# Recognizing the exposed loops of a DUF4097 protein

A site made mostly of loops poses an awkward chemical problem. Flexible methionines and aromatic rings lie among glycines, serines and charged residues, so a partner must cover nonpolar surface without stranding polar groups. Here the target is a DUF4097 domain-containing protein from Nocardiaceae, and its partner is a 93-residue minibinder.

Target sequence: MFTFATPEPISVVVDVLSAHVTVRATERADTVVHVRPSDAAETADIRAVERTVVDFTAGTLTVRTPKSWRTYTPFGGNPSIELTVEVPTGSQVKATAAVGDLTVAGESGRCELEISSGDITVERPRDAVTAKTSMGAIRVGEAVRGVLRLETGMGDLTVGVDPRSAVVMDTTAHTGDVRNRLNPVEPAGKDAVQVIARTGMGNVSVHHVAGTR

Starting binder: GLKVRVEIDEEFYRLIVEADGERIVFEFEKGRISAEEVLKAFKELIKLLVRIFSDPEKAVLSRDELKRLFREALRRVGIDPSLLLISFSPVSR

Every structure and binding effect below is a prediction model's presumably sensible estimate, and none has been measured. All substitutions are in the binder.

## The loop-facing helices and their surroundings

The first step combines Y13R, D20L, R51P and D55P. Tyr13 in strand 2 contacts target Met201, the loop residue Asp20 forms a salt bridge with target Arg70, and Arg51 in helix 1 lies against target Gly76 and Gly77. Asp55, just past that helix, grazes the same target loop.

The variant scores below the starting design and is dropped. It cannot be placed reliably on the target; the prolines, lacking backbone amide hydrogens, may disturb the end of helix 1.

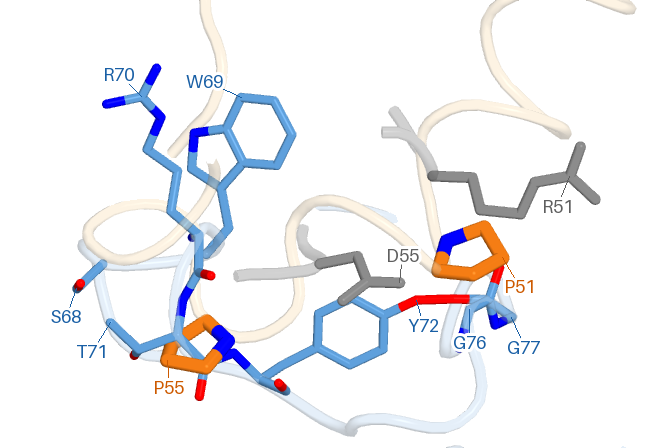
R51P and D55P are overlaid on the earlier pose near target Trp69, Arg70 and Gly76, with old side chains gray, new ones orange and target residues blue. Dashes in these pictures mark polar contacts in a single prediction; the text follows the consensus of the predictions, so the two can differ.

Next, A73Y alters a helix 3 alanine with no persistent target contact. The variant is predicted to bind more tightly and becomes the current lead. Tyr73 has no lasting partner in this model either, so the contacts leave the gain unexplained.

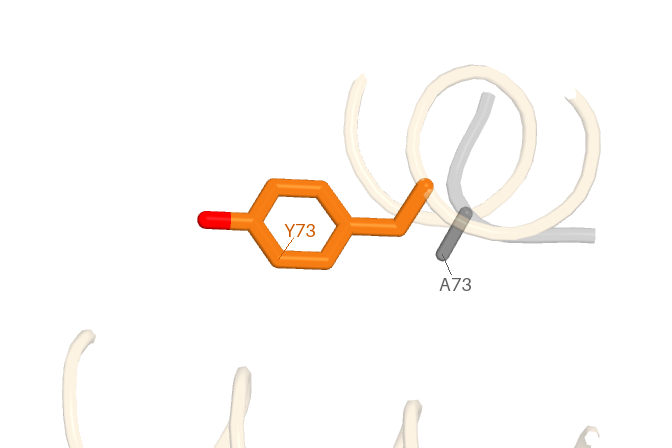
A73Y is shown, with no target residue close enough to draw.

I8S in strand 1 then accompanies L39F, K43R and L45F in helix 1. Ile8 touches target Met154, Gly200 and Met201, Leu39 meets target Met135 and Met154, and Lys43 reaches target Met135. Leu45 has no regular partner.

The set is predicted to be severely damaging and is discarded. No dependable complex emerges. Serine may uncover the methionines while phenylalanine crowds them, but the effects cannot be separated.

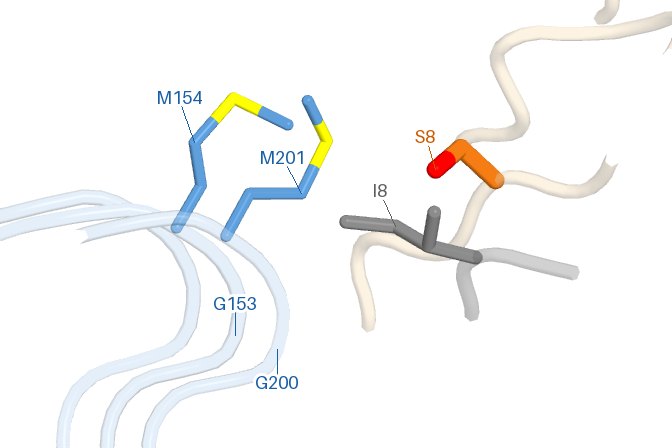
I8S appears beside target Gly153, Met154, Gly200 and Met201.

A19G in strand 2, K58V in helix 2, and L69E and L74M in helix 3 all replace residues without sustained target contact. This variant underperforms in silico and is set aside, its binding mode uncertain. Glycine in a strand, or a charge replacing leucine, could weaken the binder's own fold.

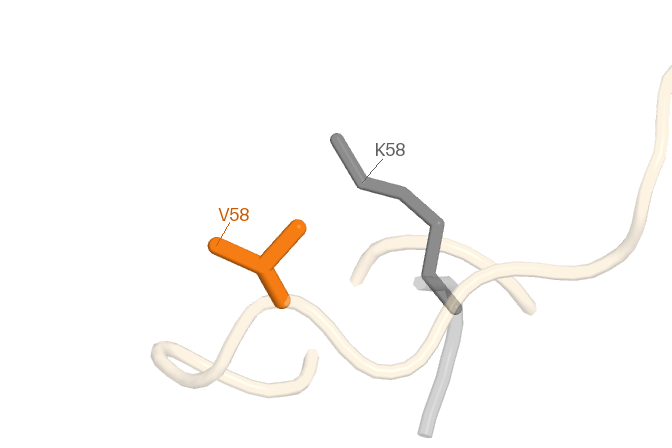
K58V is overlaid on the earlier pose, with no target residue within drawing range.

## Helix 1 and the methionine patch

The next step joins A19M with I46L, F53Y and S54I in helix 1. Ala19 is off the interface, while Ile46 only brushes target Val99, Ser117 and Met135. Phe53 skims target Trp69, with which Ser54 shares a backbone hydrogen bond.

The combination outperforms the current lead in silico and replaces it. Leu46 settles against target Val99, Ser116, Ser117 and Met135, and Ile54 meets target Leu17, whereas Met19 and Tyr53 hold no steady contact. Leucine branches farther from the backbone than isoleucine and may fit this surface better, although no substitution is tested alone.

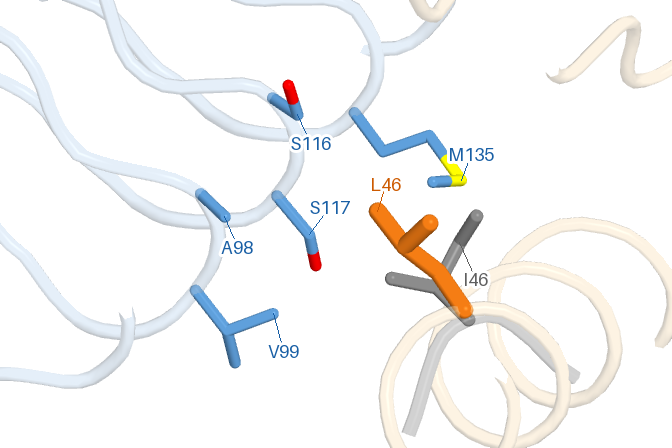
I46L is shown among target Val99, Ser116, Ser117 and Met135.

Y13F, L39W and K47L follow. Tyr13 rests on target Met154 and Met201; in helix 1, Leu39 spans target Met135 and Met154, and Lys47 touches target Val99.

The variant is predicted to bind more weakly and is not kept. Trp39 adds target Gly136 and Leu47 retains target Val99, but Phe13 loses target Met154. Binder Leu15 and Lys43 also leave target Met135, and Leu46 leaves target Val99. The bulky indole may be displacing its neighbours.

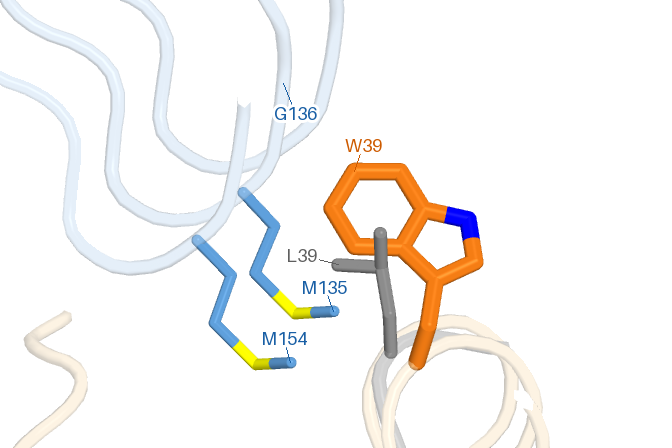
L39W is drawn with target Met135, Gly136 and Met154.

V6M changes only a strand 1 valine that nestles against target Ser134, Met135 and Met154. It scores below the current lead, so valine stays. Met6 exchanges target Ser134 for Gly153, and binder Val38 loses target Met154. A compact, beta-branched side chain probably suits this strand better than a long, flexible one.

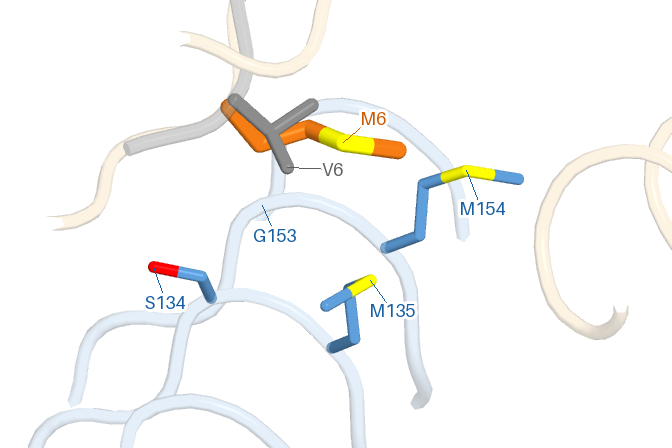
V6M faces target Ser134, Met135, Gly153 and Met154.

## The rim and the supporting scaffold

R5D in strand 1 comes with L49A in helix 1 and K58L in helix 2. Arg5 makes glancing contact with target Ser134, and the other two have no consistent partner.

The set is predicted to be advantageous and is carried forward. Asp5 still only grazes target Ser134 and Ala49 stays clear, but Leu58 now lies against target Pro74. Binder Arg51 gains a hydrogen bond to target Thr71, and Ile54 pairs its backbone with that of target Trp69. Covering the nonpolar proline ring may help seat this loop, though the credit belongs to the group.

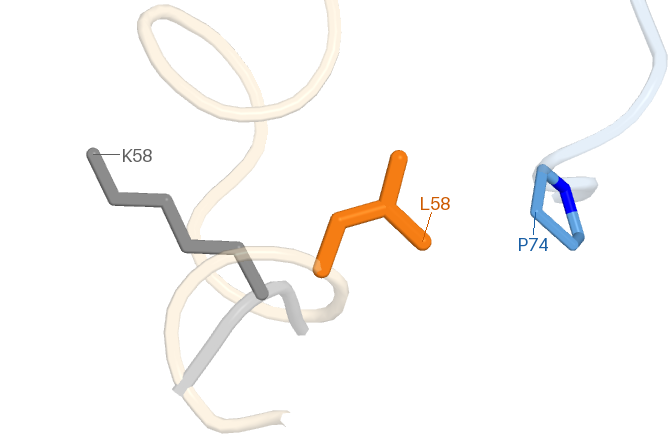
K58L is shown with target Pro74.

I16V in strand 2, E22T in strand 3, R32K in a loop and A41G in helix 1 alter positions that do not steadily engage the target. The result scores above the current lead and succeeds it. The new residues do not engage it either, and binder Ile8 loses target Met154, so the contacts offer no explanation.

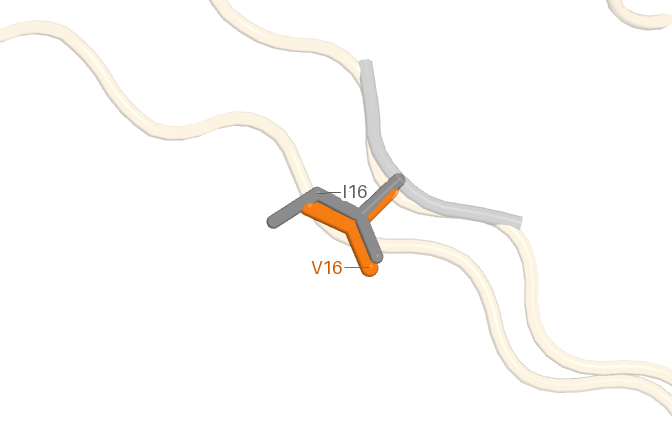
I16V appears without target residues, none being near enough.

## The contact face, from strand 1 to helix 3

Another step combines V6A, I52N, I54S and P90V. Val6 contacts target Ser134, Met135, Gly153 and Met154. Ile54 touches target Lys67, Trp69 and Pro79 while keeping its backbone hydrogen bond. Ile52 in helix 1 and Pro90 in strand 4 lack stable partners.

The variant is predicted to bind far more weakly and is rejected. Its placement is unresolved. Losing nonpolar surface at two separate sites is a plausible cause, though Ser54 was compatible with a modelled complex in the starting design.

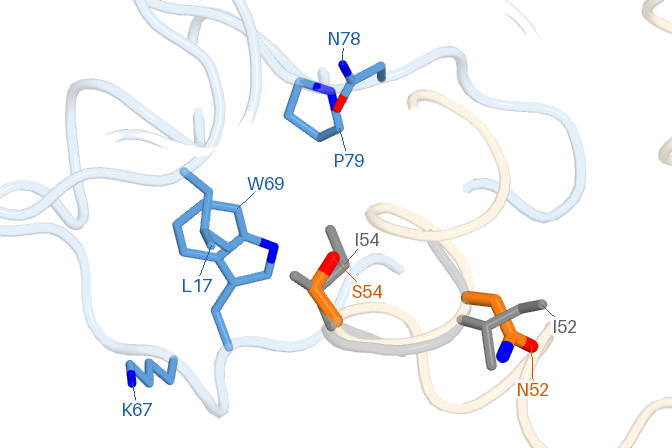
I54S and I52N are shown near target Leu17, Lys67, Trp69 and Pro79.

L46V and V50I in helix 1 are then paired with Y73F and R76V in helix 3. Leu46 covers target Val99, Ser116, Ser117 and Met135, and Val50 meets target Asn78. Tyr73 and Arg76 by now both touch target Phe75, and Tyr73 hydrogen-bonds to the backbone of target Pro74.

This design underperforms in silico and is not adopted. Ile50 adds target Ala98 and Val99, but Val46 retains only target Met135. Phe73 lies on target Pro74 and Phe75 without the hydrogen bond, and Val76 disengages. The lost reach and missing hydroxyl probably outweigh the added packing.

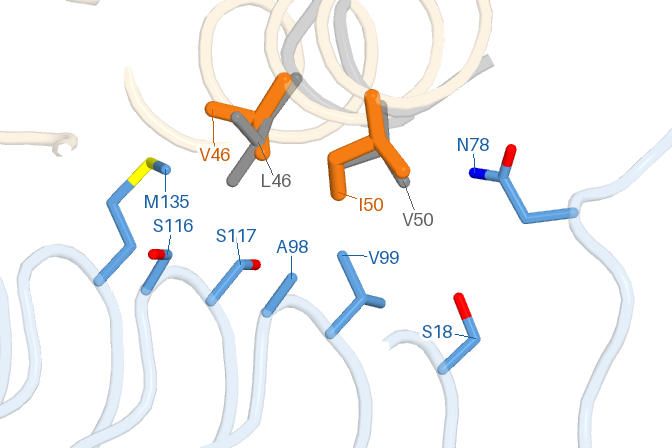
L46V and V50I are drawn with target Asn78, Val99, Ser117 and Met135.

V77I enlarges a helix 3 residue that has no regular target contact. It is predicted to be tolerated, scoring about level, and the current lead stands. Ile77 also stays off the target, which may explain the indifference, although binder Glu57 and Tyr73 gain packing against target Arg70 and Pro74, respectively.

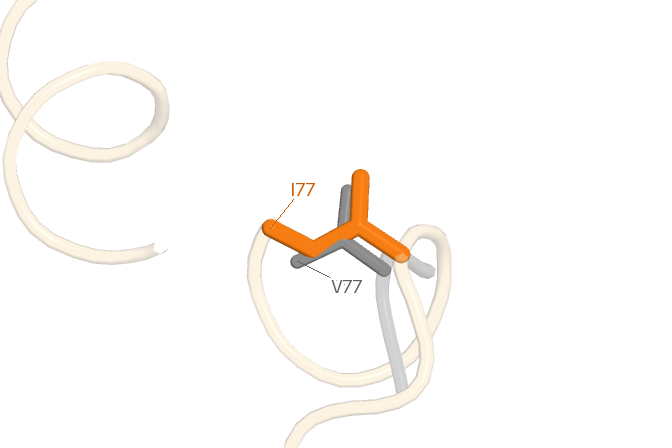
V77I is pictured with no target residue in range.

V6S replaces the valine seated among target Ser134, Met135, Gly153 and Met154. The substitution is predicted to be damaging and is left behind. Ser6 hydrogen-bonds to the backbone of target Ser134 but keeps packing only with target Met154. Other binder residues gain methionine contacts, while Arg51 and Ile54 shed some loop contacts. The new hydrogen bond apparently cannot repay the loss of valine's nonpolar fit.

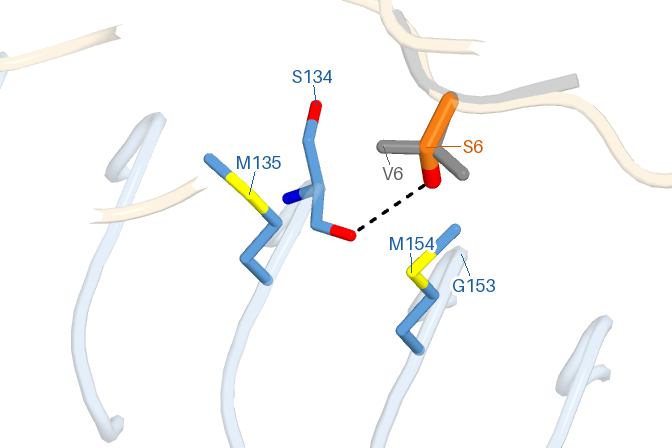
V6S sits beside target Ser134, Met135, Gly153 and Met154.

V4Y in strand 1 is tried with E72V and R76L in helix 3. Val4 touches target Ser116 and makes a backbone hydrogen bond to target Ser134, while Glu72 and Arg76 both contact target Phe75.

The variant scores far below the current lead and is dropped, with no trustworthy arrangement to inspect. Tyrosine may be too large for position 4, or the helix 3 changes may spoil the fit around the target's aromatic ring.

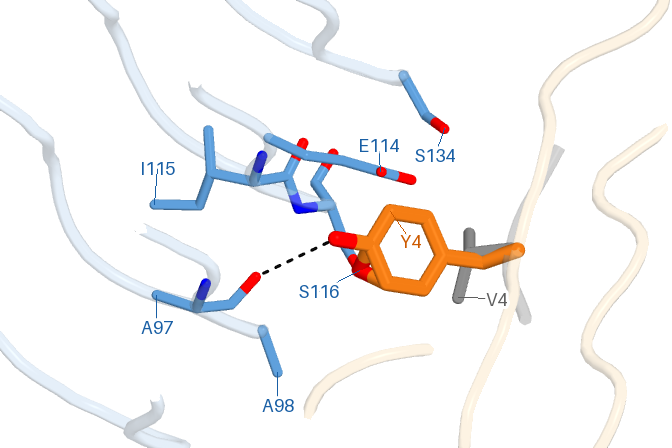
V4Y is shown near target Glu114, Ser116 and Ser134.

L39P, F42L and V50K in helix 1 arrive with E57Y in helix 2. Leu39 contacts target Met135 and Met154, Phe42 touches target Met135, Val50 meets target Asn78, and Glu57 forms a salt bridge with target Arg70.

The set underperforms heavily in silico and is discarded. No convincing complex is found. Proline probably disrupts the helix, lysine brings charge near nonpolar surface, and tyrosine cannot preserve the salt bridge; any of these could contribute.

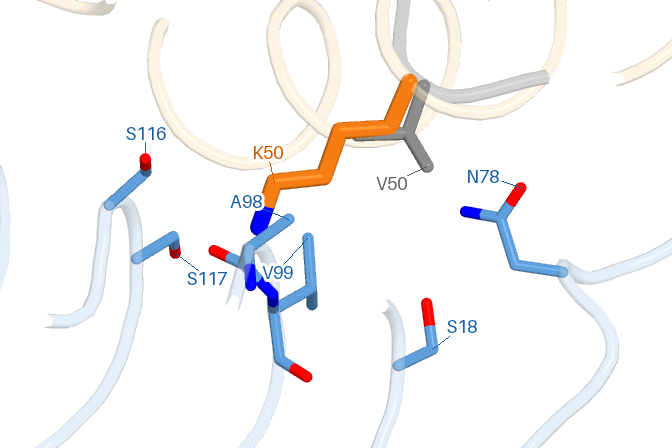
V50K is overlaid on the earlier pose near target Asn78, Ala98 and Val99.

## The whole interface

The best design overall carries R5D, I16V, A19M, E22T, R32K, A41G, I46L, L49A, F53Y, S54I, K58L and A73Y. It is predicted to bind far more tightly than the starting design, through a confidently modelled interface.

Final binder: GLKVDVEIDEEFYRLVVEMDGTRIVFEFEKGKISAEEVLKGFKELLKLAVRIYIDPELAVLSRDELKRLFREYLRRVGIDPSLLLISFSPVSR

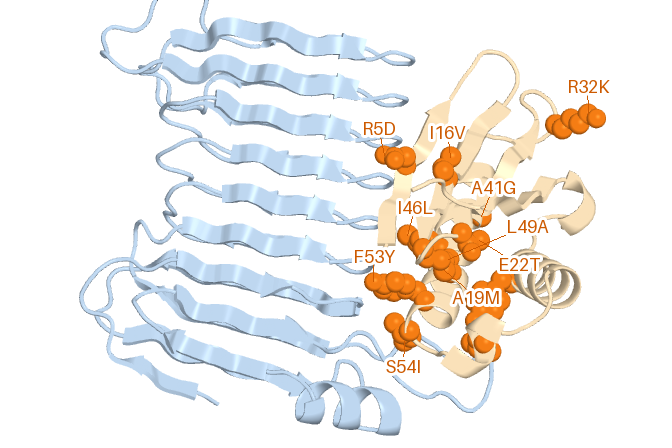
The final complex shows the target in pale blue and the binder in pale orange, with side chains that differ from the start as orange spheres.

The predictions favor a closely fitted nonpolar cover for target Met135, Met154 and Met201, supplied chiefly by binder Val6, Ile8, Tyr13, Leu39, Phe42 and Leu46. The evidence is cleanest at position 6, where valine outperforms both methionine and serine. Grouped substitutions suggest leucine at 39 and 46. Alongside, Val4 offers its backbone to target Ser134, and Asp5 forms a salt bridge with target Lys132.

Along the target loop from Lys67 to Pro79, they favor mixed chemistry. Binder Ile54 and Leu58 provide aliphatic packing, Arg51 and Asp55 hydrogen-bond to target Thr71, and Glu57 pairs with target Arg70. Tyr73, advantageous on its own in silico, bonds to the backbone of target Pro74 and joins Leu69, Glu72 and Arg76 around target Phe75.

The predictions disfavor a long or polar side chain at position 6. Less certainly, because these changes come in groups, they also argue against prolines in helix 1, large aromatics at 4 or 39, and shorter side chains at 8, 46 or 76.